Researcher: The target is the mRNA interferase RelE/StbE from Bacillota, possibly one domain of it: MKKTHKIIIEKKAAKFLASQPPEQQKRLARAISQLPEGNVIPLKGYKSLYRLRVGDYRIIFTIKENELLILVLSIGNRGDVYKKL

The starting binder is a nanobody, numbered sequentially along its chain: QVQLQESGGGLVQPGGSLRLSCAASGSFISPFFMGWYRQAPGKQREQVATIFSDGDIEYADSVKGRFTISRDNAKNTVYLQMNSLKPEDTAVYYCNAGVRISPNRPELSWGQGTQVTVSS

Co-folded model of the target and the binder:
Amino acid sequence: MKKTHKIIIEKKAAKFLASQPPEQQKRLARAISQLPEGNVIPLKGYKSLYRLRVGDYRIIFTIKENELLILVLSIGNRGDVYKKL
Amino acid sequence: QVQLQESGGGLVQPGGSLRLSCAASGSFISPFFMGWYRQAPGKQREQVATIFSDGDIEYADSVKGRFTISRDNAKNTVYLQMNSLKPEDTAVYYCNAGVRISPNRPELSWGQGTQVTVSS
């Protein structure tokens, strides 16, 4: 039996994905599909916020374990991803 | 698992209009965006118009007021109404969609493109 999280792409992240060229969309979608695995660290000061690194990209997501759910909240380059958090 | 089919491209004179359609087919749970890109010869592909699941719409500055994106949810189809066309609008127009195809898997899909030519 394989434990998998439902993955929801929130609007801010969807807007960023839609703005990216095809190769980067594919790369980001693949990394998102593998969550919560990958180059992930918890964000200080937040109980359930995490950051996934994909090259120069940062993906901010949260995990709701009670629902086996991951919400992808924002995507951006390095420092930019935190500006509207 | 998602196929996108564009239609409606063609040759038109400056000042003319065209309407592009993009029909999504295949197995998916829900879209989180659908929209249009274009690529002119020797240029990078650029976002033209995108509609999001909540109905929000974004346009490139160069097309605002001339192009209108709309969606028919019953047909999983988006349209791009292009008015007041200019030679600089000449490009291959691509449909792009982000959808959730299974609980843990997003998919970004592209159509094969449709040529729009505005000849002076």

What does the site look like?

Modeller: A target strand, Lys6 to Ile9, lies beside a helical surface running from Lys11 to Ser33. The binder's CDR1 covers Ala14, Leu17 and Ala18, its acidic CDR2 meets Lys11 and Lys15, and CDR3 reaches the strand and the stretch from Gln25 to Ser33. All structures and binding outcomes here are predicted from models of the complex, not measured. Each design is compared with the template, the best binder so far.

Researcher: Could Asp54 to Phe, Asn96 to Arg, Arg105 to Met and Leu108 to Gly together give the binder a tighter hold?

Modeller: No, the predicted hold is far looser, with no reliable placement on the target. In the template, Asp54 forms a salt bridge with target Lys11, Asn96 hydrogen-bonds to Gln25, Arg105 grazes Ser33, and Leu108 rests on Gln25 and Ala29. No single substitution can be blamed.

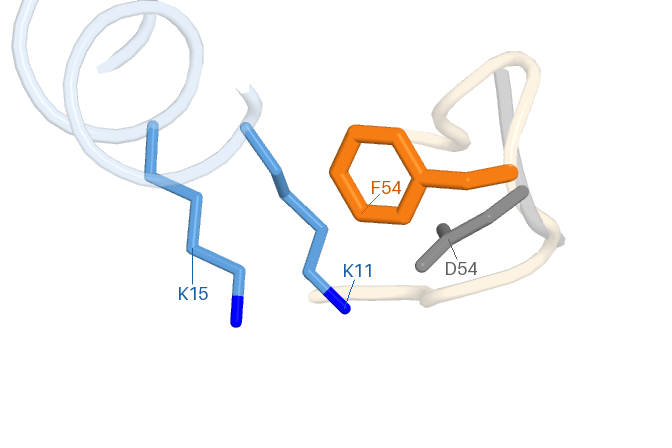
Asp54 to Phe, overlaid on the template's pose near Lys11 and Lys15, with the old side chain gray, the new one orange and target residues blue. Throughout, dashed lines are the polar contacts of just the one model drawn; the text goes by what most predictions agree on, which may be fewer bonds.

Researcher: Does Pro103 to Tyr, in CDR3, undermine what the template does well?

Modeller: No, it builds on it with a large predicted gain and becomes the template. Tyrosine keeps proline's contact with target Lys6 and its backbone hydrogen bond to Ile7, and the larger ring also reaches Thr4. Binder Arg105 now meets Ile7 and bonds to the backbone of His5 and Ser33, so freeing the loop from proline may let it settle better.

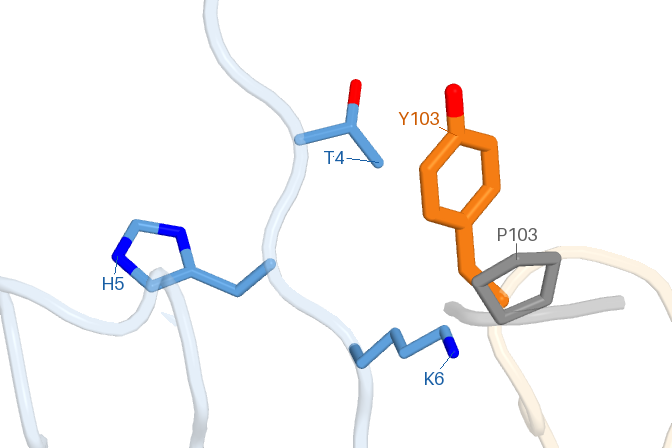
Pro103 to Tyr, with target Thr4, His5 and Lys6.

Researcher: If Pro106 to Val were made in CDR3, would binding suffer?

Modeller: Yes, predicted binding suffers badly. Proline sits against the target's nonpolar Ile9, Ala29 and Ile32. Valine keeps only Ile9, adding a backbone hydrogen bond to it, and the binder docks differently. The ring may be holding this loop in shape.

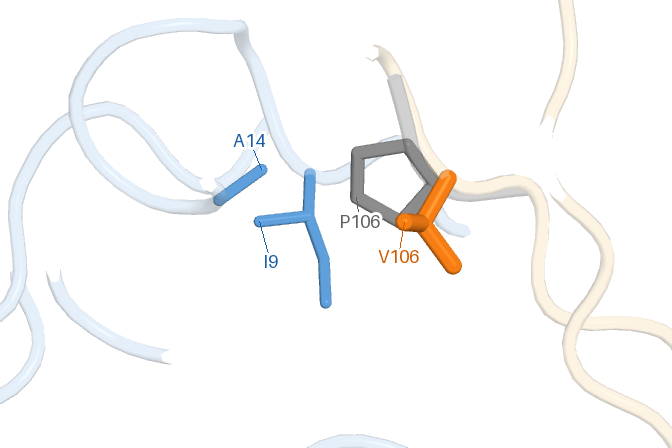
Pro106 to Val, with the old binder overlaid on the new pose near target Ile9 and Ala14.

Researcher: Arg105 to Gln, in CDR3, would impair recognition of the target. True?

Modeller: True, modelled recognition is impaired. Arginine hydrogen-bonds to the target backbone at His5, Ser33 and Leu35 and lies against Ile7 and Ser33. Glutamine keeps only the Ser33 contact, probably because it is shorter and has fewer hydrogen-bond donors.

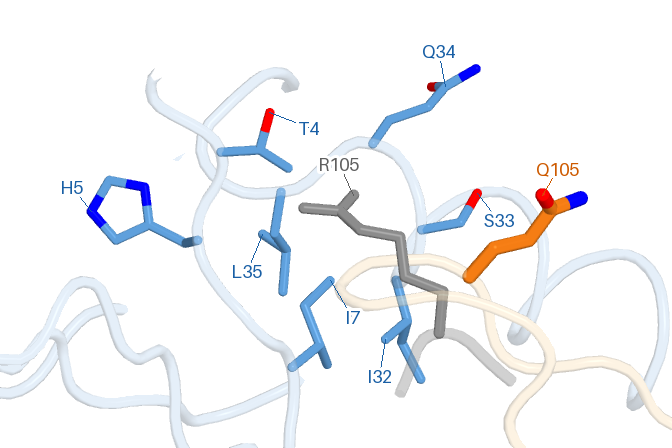
Arg105 to Gln, with target His5, Ile7, Ser33 and Leu35.

Researcher: Does the Leu108 to Val variant, also in CDR3, bind more tightly than the template?

Modeller: Yes, it is predicted to bind more tightly, and it becomes the template. Valine retains target Gln25 and Ala29 and adds Lys26, while binder Pro106 regains a contact with Ser33. A shorter side chain may let the loop lie closer to this helix.

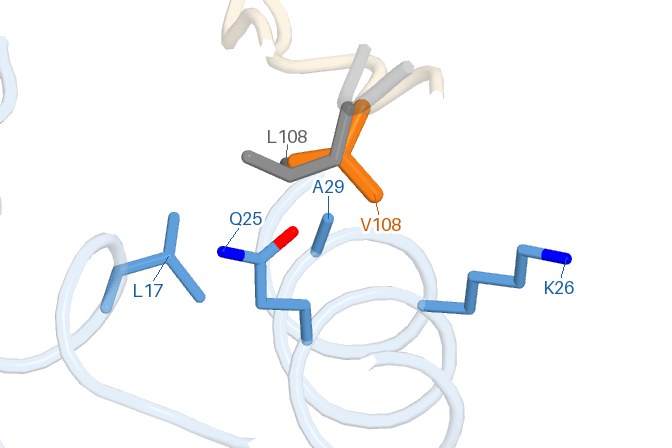
Leu108 to Val, with target Gln25, Lys26 and Ala29.

Researcher: Could Arg100 to Tyr, in CDR3, tighten the hold?

Modeller: No, the predicted hold stays similar, and the template keeps arginine. Arg100 has no lasting contact, whereas tyrosine leans on target Ile9 and hydrogen-bonds to its backbone. Binder Pro106 loses Ala29, which may offset that gain.

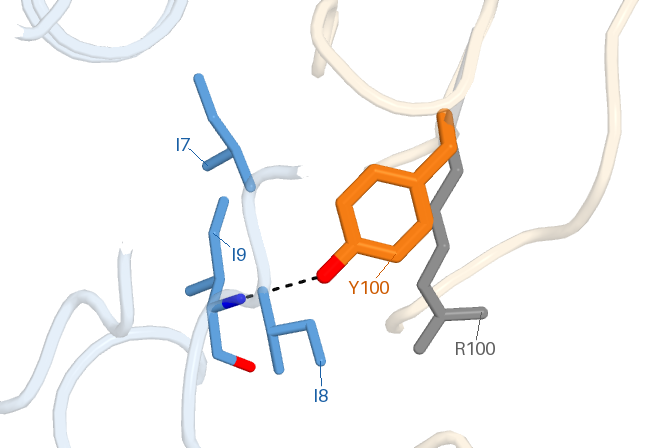
Arg100 to Tyr, with target Ile7, Ile8 and Ile9.

Researcher: With Val108 in place, does Pro106 to Val undermine the template?

Modeller: Yes, severely, according to the prediction. Proline here nestles among target Ile9, Ala29, Ile32 and Ser33, and the valine design finds no dependable pose. Nonpolar character alone seems insufficient in this loop.

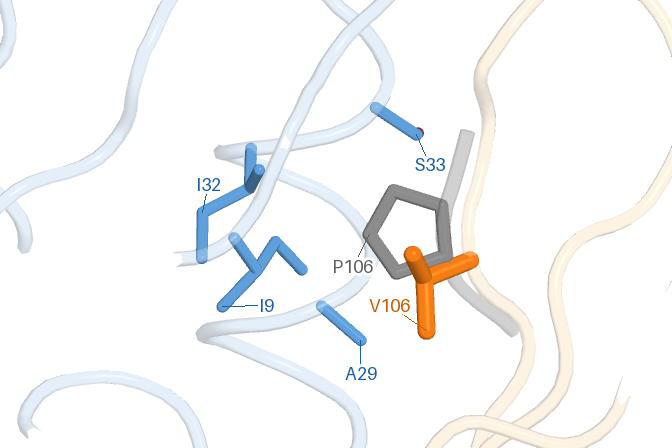
Pro106 to Val, overlaid on the template's pose near target Ile9, Ala29, Ile32 and Ser33.

Researcher: Would binding suffer with Pro106 to Glu?

Modeller: Yes, computed binding drops sharply. Glutamate touches target Ile7 and Ile9, and its backbone bonds to Ser33, but it leaves Ala29 and Ile32. Binder Arg105 also loses its bonds to His5 and Ser33. A charge probably suits this greasy patch poorly, and the loop loses proline's stiffness too.

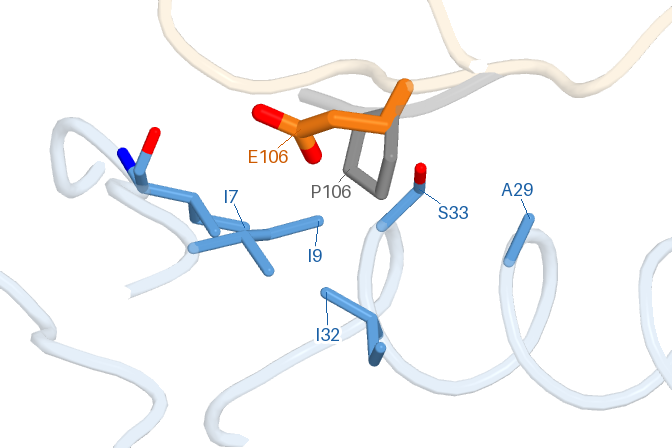
Pro106 to Glu, with target Ile7, Ile9, Ala29, Ile32 and Ser33.

Researcher: Asp54 to Phe, Asp56 to Asn, Arg105 to Ser and Pro106 to Asn together would impair recognition. True?

Modeller: True, predicted recognition is greatly impaired, and the binder shifts. Removing the CDR2 aspartates removes their salt bridges to target Lys11 and Lys15. Phe54 lands on Glu10 instead, while Asn56, Ser105 and Asn106 make no persistent contact. Both loops lose their anchors, so their shares cannot be separated.

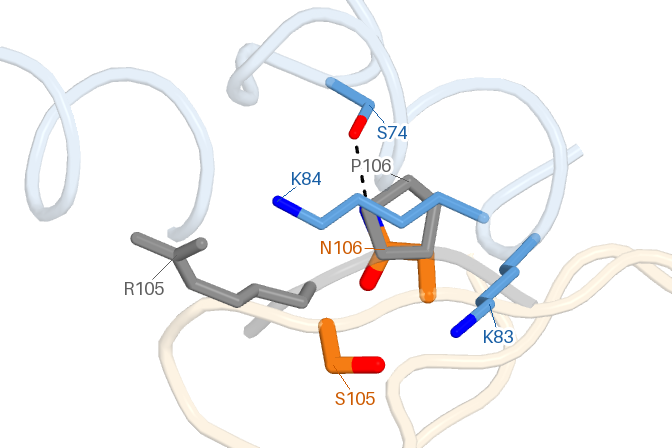
Pro106 to Asn and Arg105 to Ser, with the old binder overlaid on the new pose near target Ser74, Lys83 and Lys84.

Researcher: Does the Phe52 to Ile variant, in CDR2, bind more tightly?

Modeller: No, predicted binding is essentially unchanged, so Phe52 stays. Isoleucine gives up target Ala18 but still covers Ala14 and Lys15. An aliphatic side chain appears adequate here.

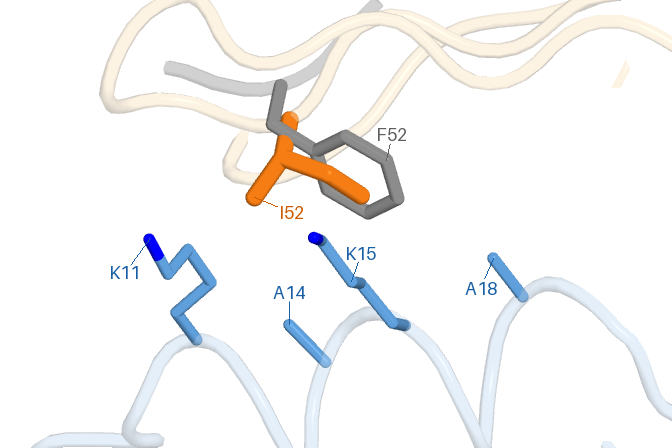
Phe52 to Ile, with target Lys11, Ala14, Lys15 and Ala18.

Researcher: Could Phe33 to Leu, in CDR1, give a tighter hold?

Modeller: No, the modelled hold is much looser. Phenylalanine lies across target Leu17 and Ala18, while leucine touches only Ala14. Several CDR3 contacts rearrange as well, suggesting that the broad ring helps seat the whole binder.

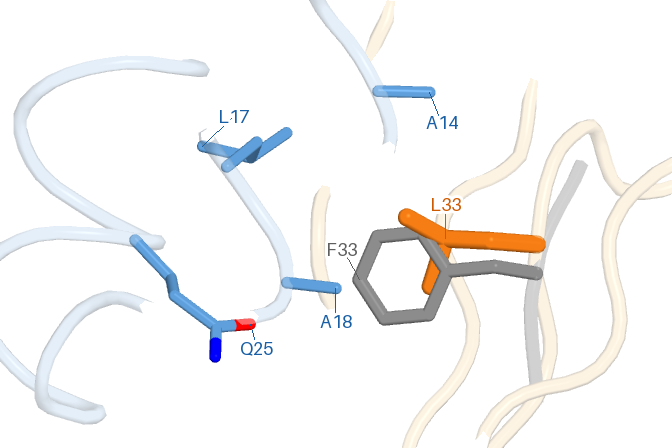
Phe33 to Leu, with target Ala14, Leu17, Ala18 and Gln25.

Researcher: Do Phe32 to Val, Asp56 to Glu, Asn96 to His and Tyr103 to Gly together undermine the template?

Modeller: Yes, the predicted loss is large. Phe32 covers target Ile9, Ala14 and Leu17, but valine only brushes Ala14. His96 trades the Gln25 hydrogen bond for contact with Ala18, and Gly103 loses the backbone bond to Ile7. Glu56 preserves the salt bridges, so the other substitutions are likelier causes, though none is isolated.

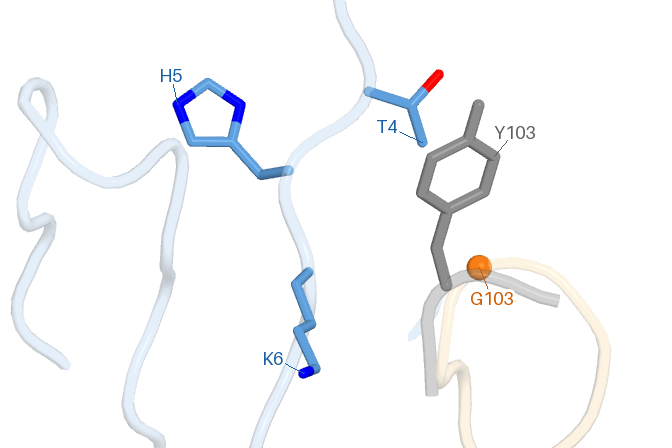
Tyr103 to Gly, with target Thr4, His5 and Lys6.

Researcher: If Phe33 to Met, Phe52 to Pro, Glu58 to Gln and Val108 to Leu were combined, would binding suffer?

Modeller: Yes, heavily in the prediction, and no trustworthy pose emerges. This design removes the rings over target Ala14, Leu17 and Ala18, neutralizes the Glu58 partner of Lys15, and reverses the favorable substitution at 108. Any of these could contribute.

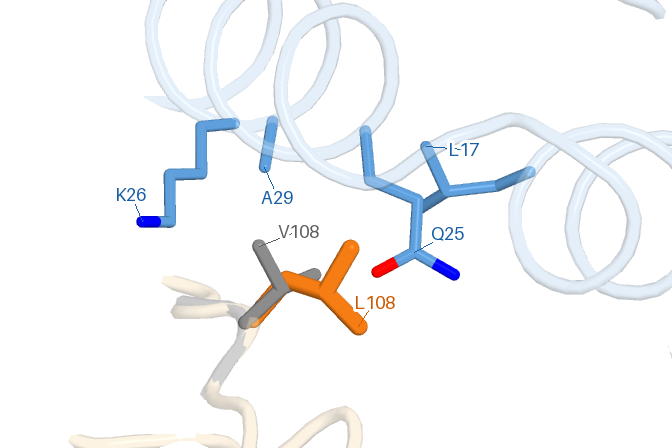
Val108 to Leu, overlaid on the template's pose near target Leu17, Gln25, Lys26 and Ala29.

Researcher: Phe32 to Tyr, Phe52 to Met, Tyr103 to Ser and Pro106 to Trp would jointly impair recognition. True?

Modeller: True, computed recognition is much poorer. Tyr32 keeps only target Ile9, Met52 loses Ala18, and Ser103 loses Thr4. Trp106 hydrogen-bonds to Ile7 and Ser33 but leaves Ala29 and Ile32. The new bonds may not repay the lost nonpolar contact, though the substitutions cannot be judged separately.

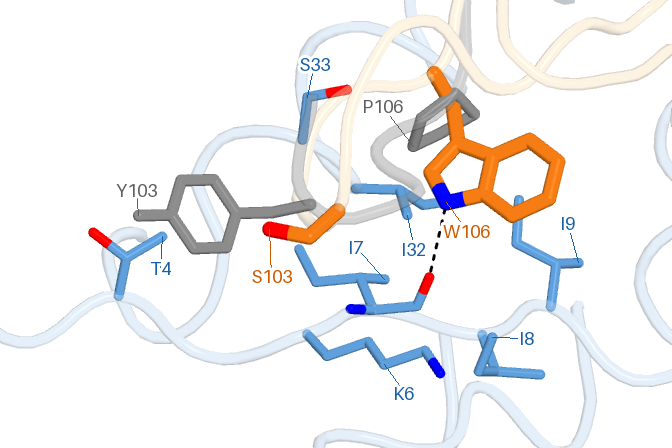
Pro106 to Trp and Tyr103 to Ser, with target Thr4, Lys6, Ile7, Ile9, Ile32 and Ser33.

Researcher: Does a variant with Arg100 to Tyr, Tyr103 to Arg, Pro106 to Val and Val108 to Pro bind more tightly?

Modeller: Yes, tighter binding is predicted, and all four enter the template. Tyr100 lies on target Ile8 and Ile9 and bonds to the Ile9 backbone. Arg103 keeps Lys6 and the Ile7 bond while adding backbone partners at Thr4 and Leu68. Val106 covers Ile9, Ala29 and Ile32, and Pro108 meets Gln25 and Lys26.

Valine at 106 does badly alone, so context matters. Perhaps Pro108 restores the loop's stiffness and Arg103 makes up for the bonds Arg105 now loses, but no design isolates either idea.

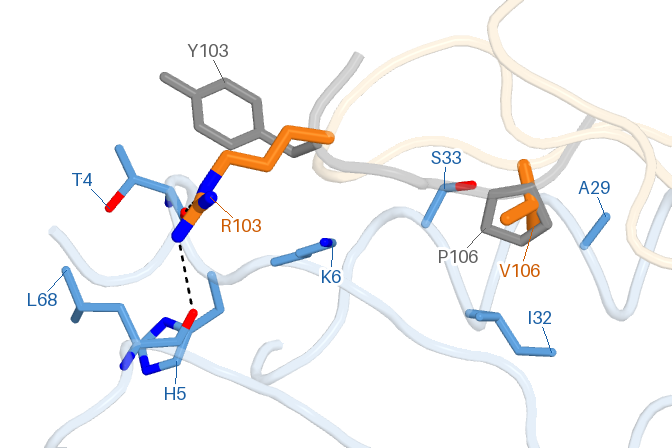
Tyr103 to Arg and Pro106 to Val, with target Thr4, Lys6, Ala29, Ile32, Ser33 and Leu68.

Researcher: Could Phe52 to Leu tighten the hold?

Modeller: No, the expected hold is about the same, and Phe52 remains. Leucine keeps target Lys15 and swaps Ala14 for Lys11. Like isoleucine, it seems to supply enough nonpolar surface without a ring.

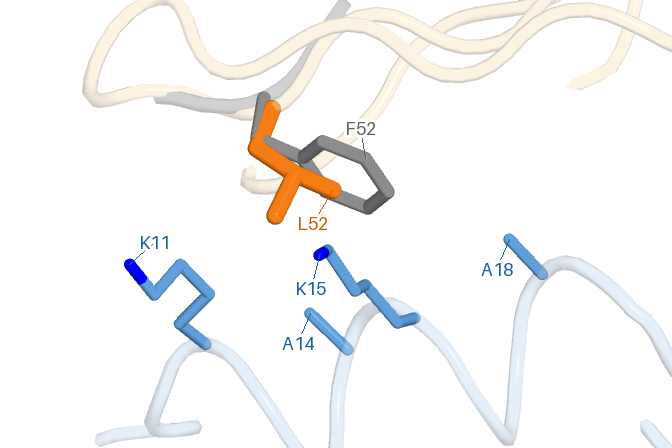
Phe52 to Leu, with target Lys11, Ala14, Lys15 and Ala18.

Researcher: Does Phe33 to Val undermine the template?

Modeller: Yes, predicted binding is far weaker. Valine retains target Ala18 but loses Leu17. The binder shifts, breaking the salt bridges from its Asp54 to Lys11 and its Asp56 to Lys15. Valine is probably too small to support the pose.

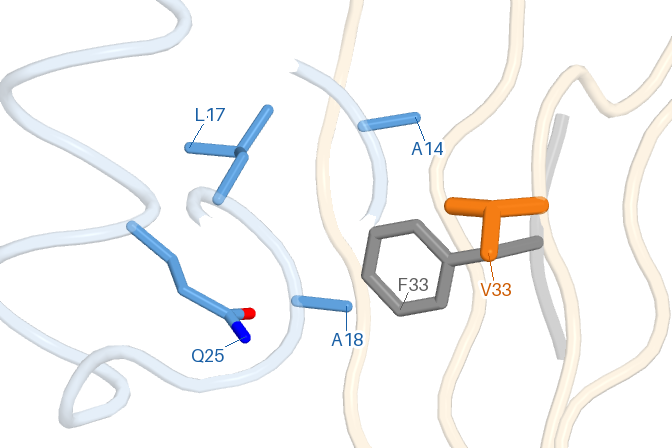
Phe33 to Val, with target Ala14, Leu17, Ala18 and Gln25.

Researcher: Would binding suffer with Asp54 to Glu, in CDR2?

Modeller: No, it holds steady in the model, and Asp54 stays. The longer glutamate loses the salt bridge to target Lys11 and finds no stable partner. That bridge looks dispensable, perhaps because binder Asp56 also serves Lys11.

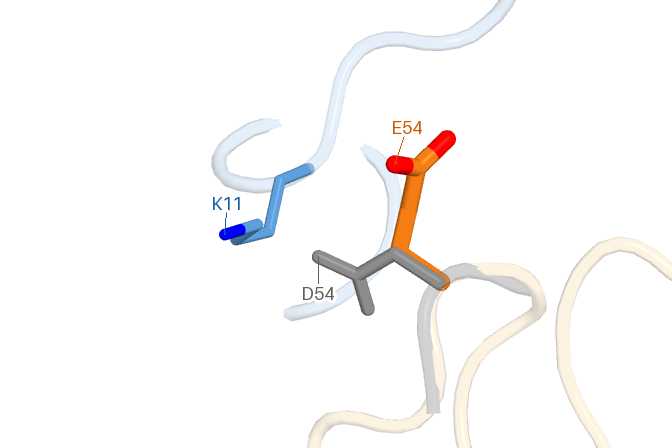
Asp54 to Glu, with target Lys11.

Researcher: On this template, Phe33 to Leu would impair recognition. True?

Modeller: True, predicted recognition is severely impaired. Without the ring on target Leu17 and Ala18, no convincing pose is found. The remodelled CDR3 apparently cannot compensate.

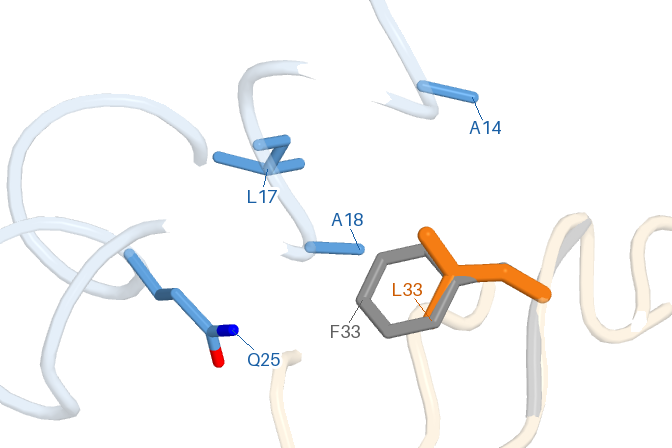
Phe33 to Leu, overlaid on the template's pose near target Ala14, Leu17, Ala18 and Gln25.

Researcher: Which design is best overall?

Modeller: The one with Tyr100, Arg103, Val106 and Pro108, predicted to bind far better than the start, with a confidently modelled interface: QVQLQESGGGLVQPGGSLRLSCAASGSFISPFFMGWYRQAPGKQREQVATIFSDGDIEYADSVKGRFTISRDNAKNTVYLQMNSLKPEDTAVYYCNAGVYISRNRVEPSWGQGTQVTVSS

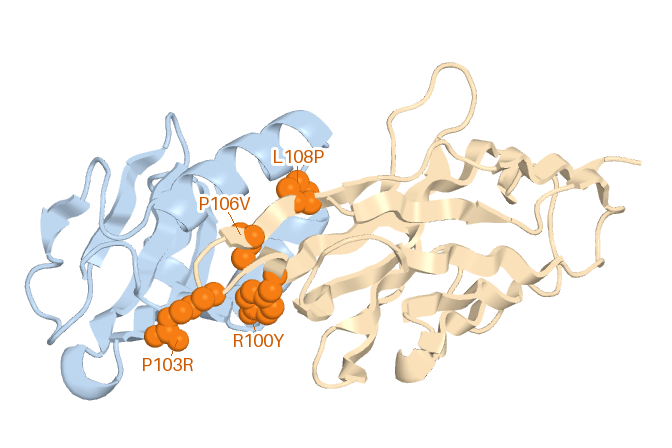
The whole final complex, with the target pale blue, the binder pale orange and side chains that differ from the start as orange spheres.

Researcher: What does this target want from a binder?

Modeller: The predictions favor phenylalanine at binder position 33, over target Leu17 and Ala18, while position 52 accepts Phe, Ile or Leu. They favor an acidic CDR2 facing Lys11 and Lys15, although the Asp54 bridge can be spared. Phe32, Tyr37, Asn96 and Trp110 also carry the modelled interface, but none is varied alone.

In CDR3, they favor tyrosine or arginine at 103 beside the target strand, and compact nonpolar residues at 106 and 108 against Ile9 and the Gln25 to Ser33 stretch. Both favored pairings there include a proline: Pro106 with Val108, or Val106 with Pro108 alongside Tyr100 and Arg103. They argue against shrinking Phe33, putting an acidic residue at 106, replacing Pro106 on its own, or shortening Arg105 while it anchors the loop to the target's backbone.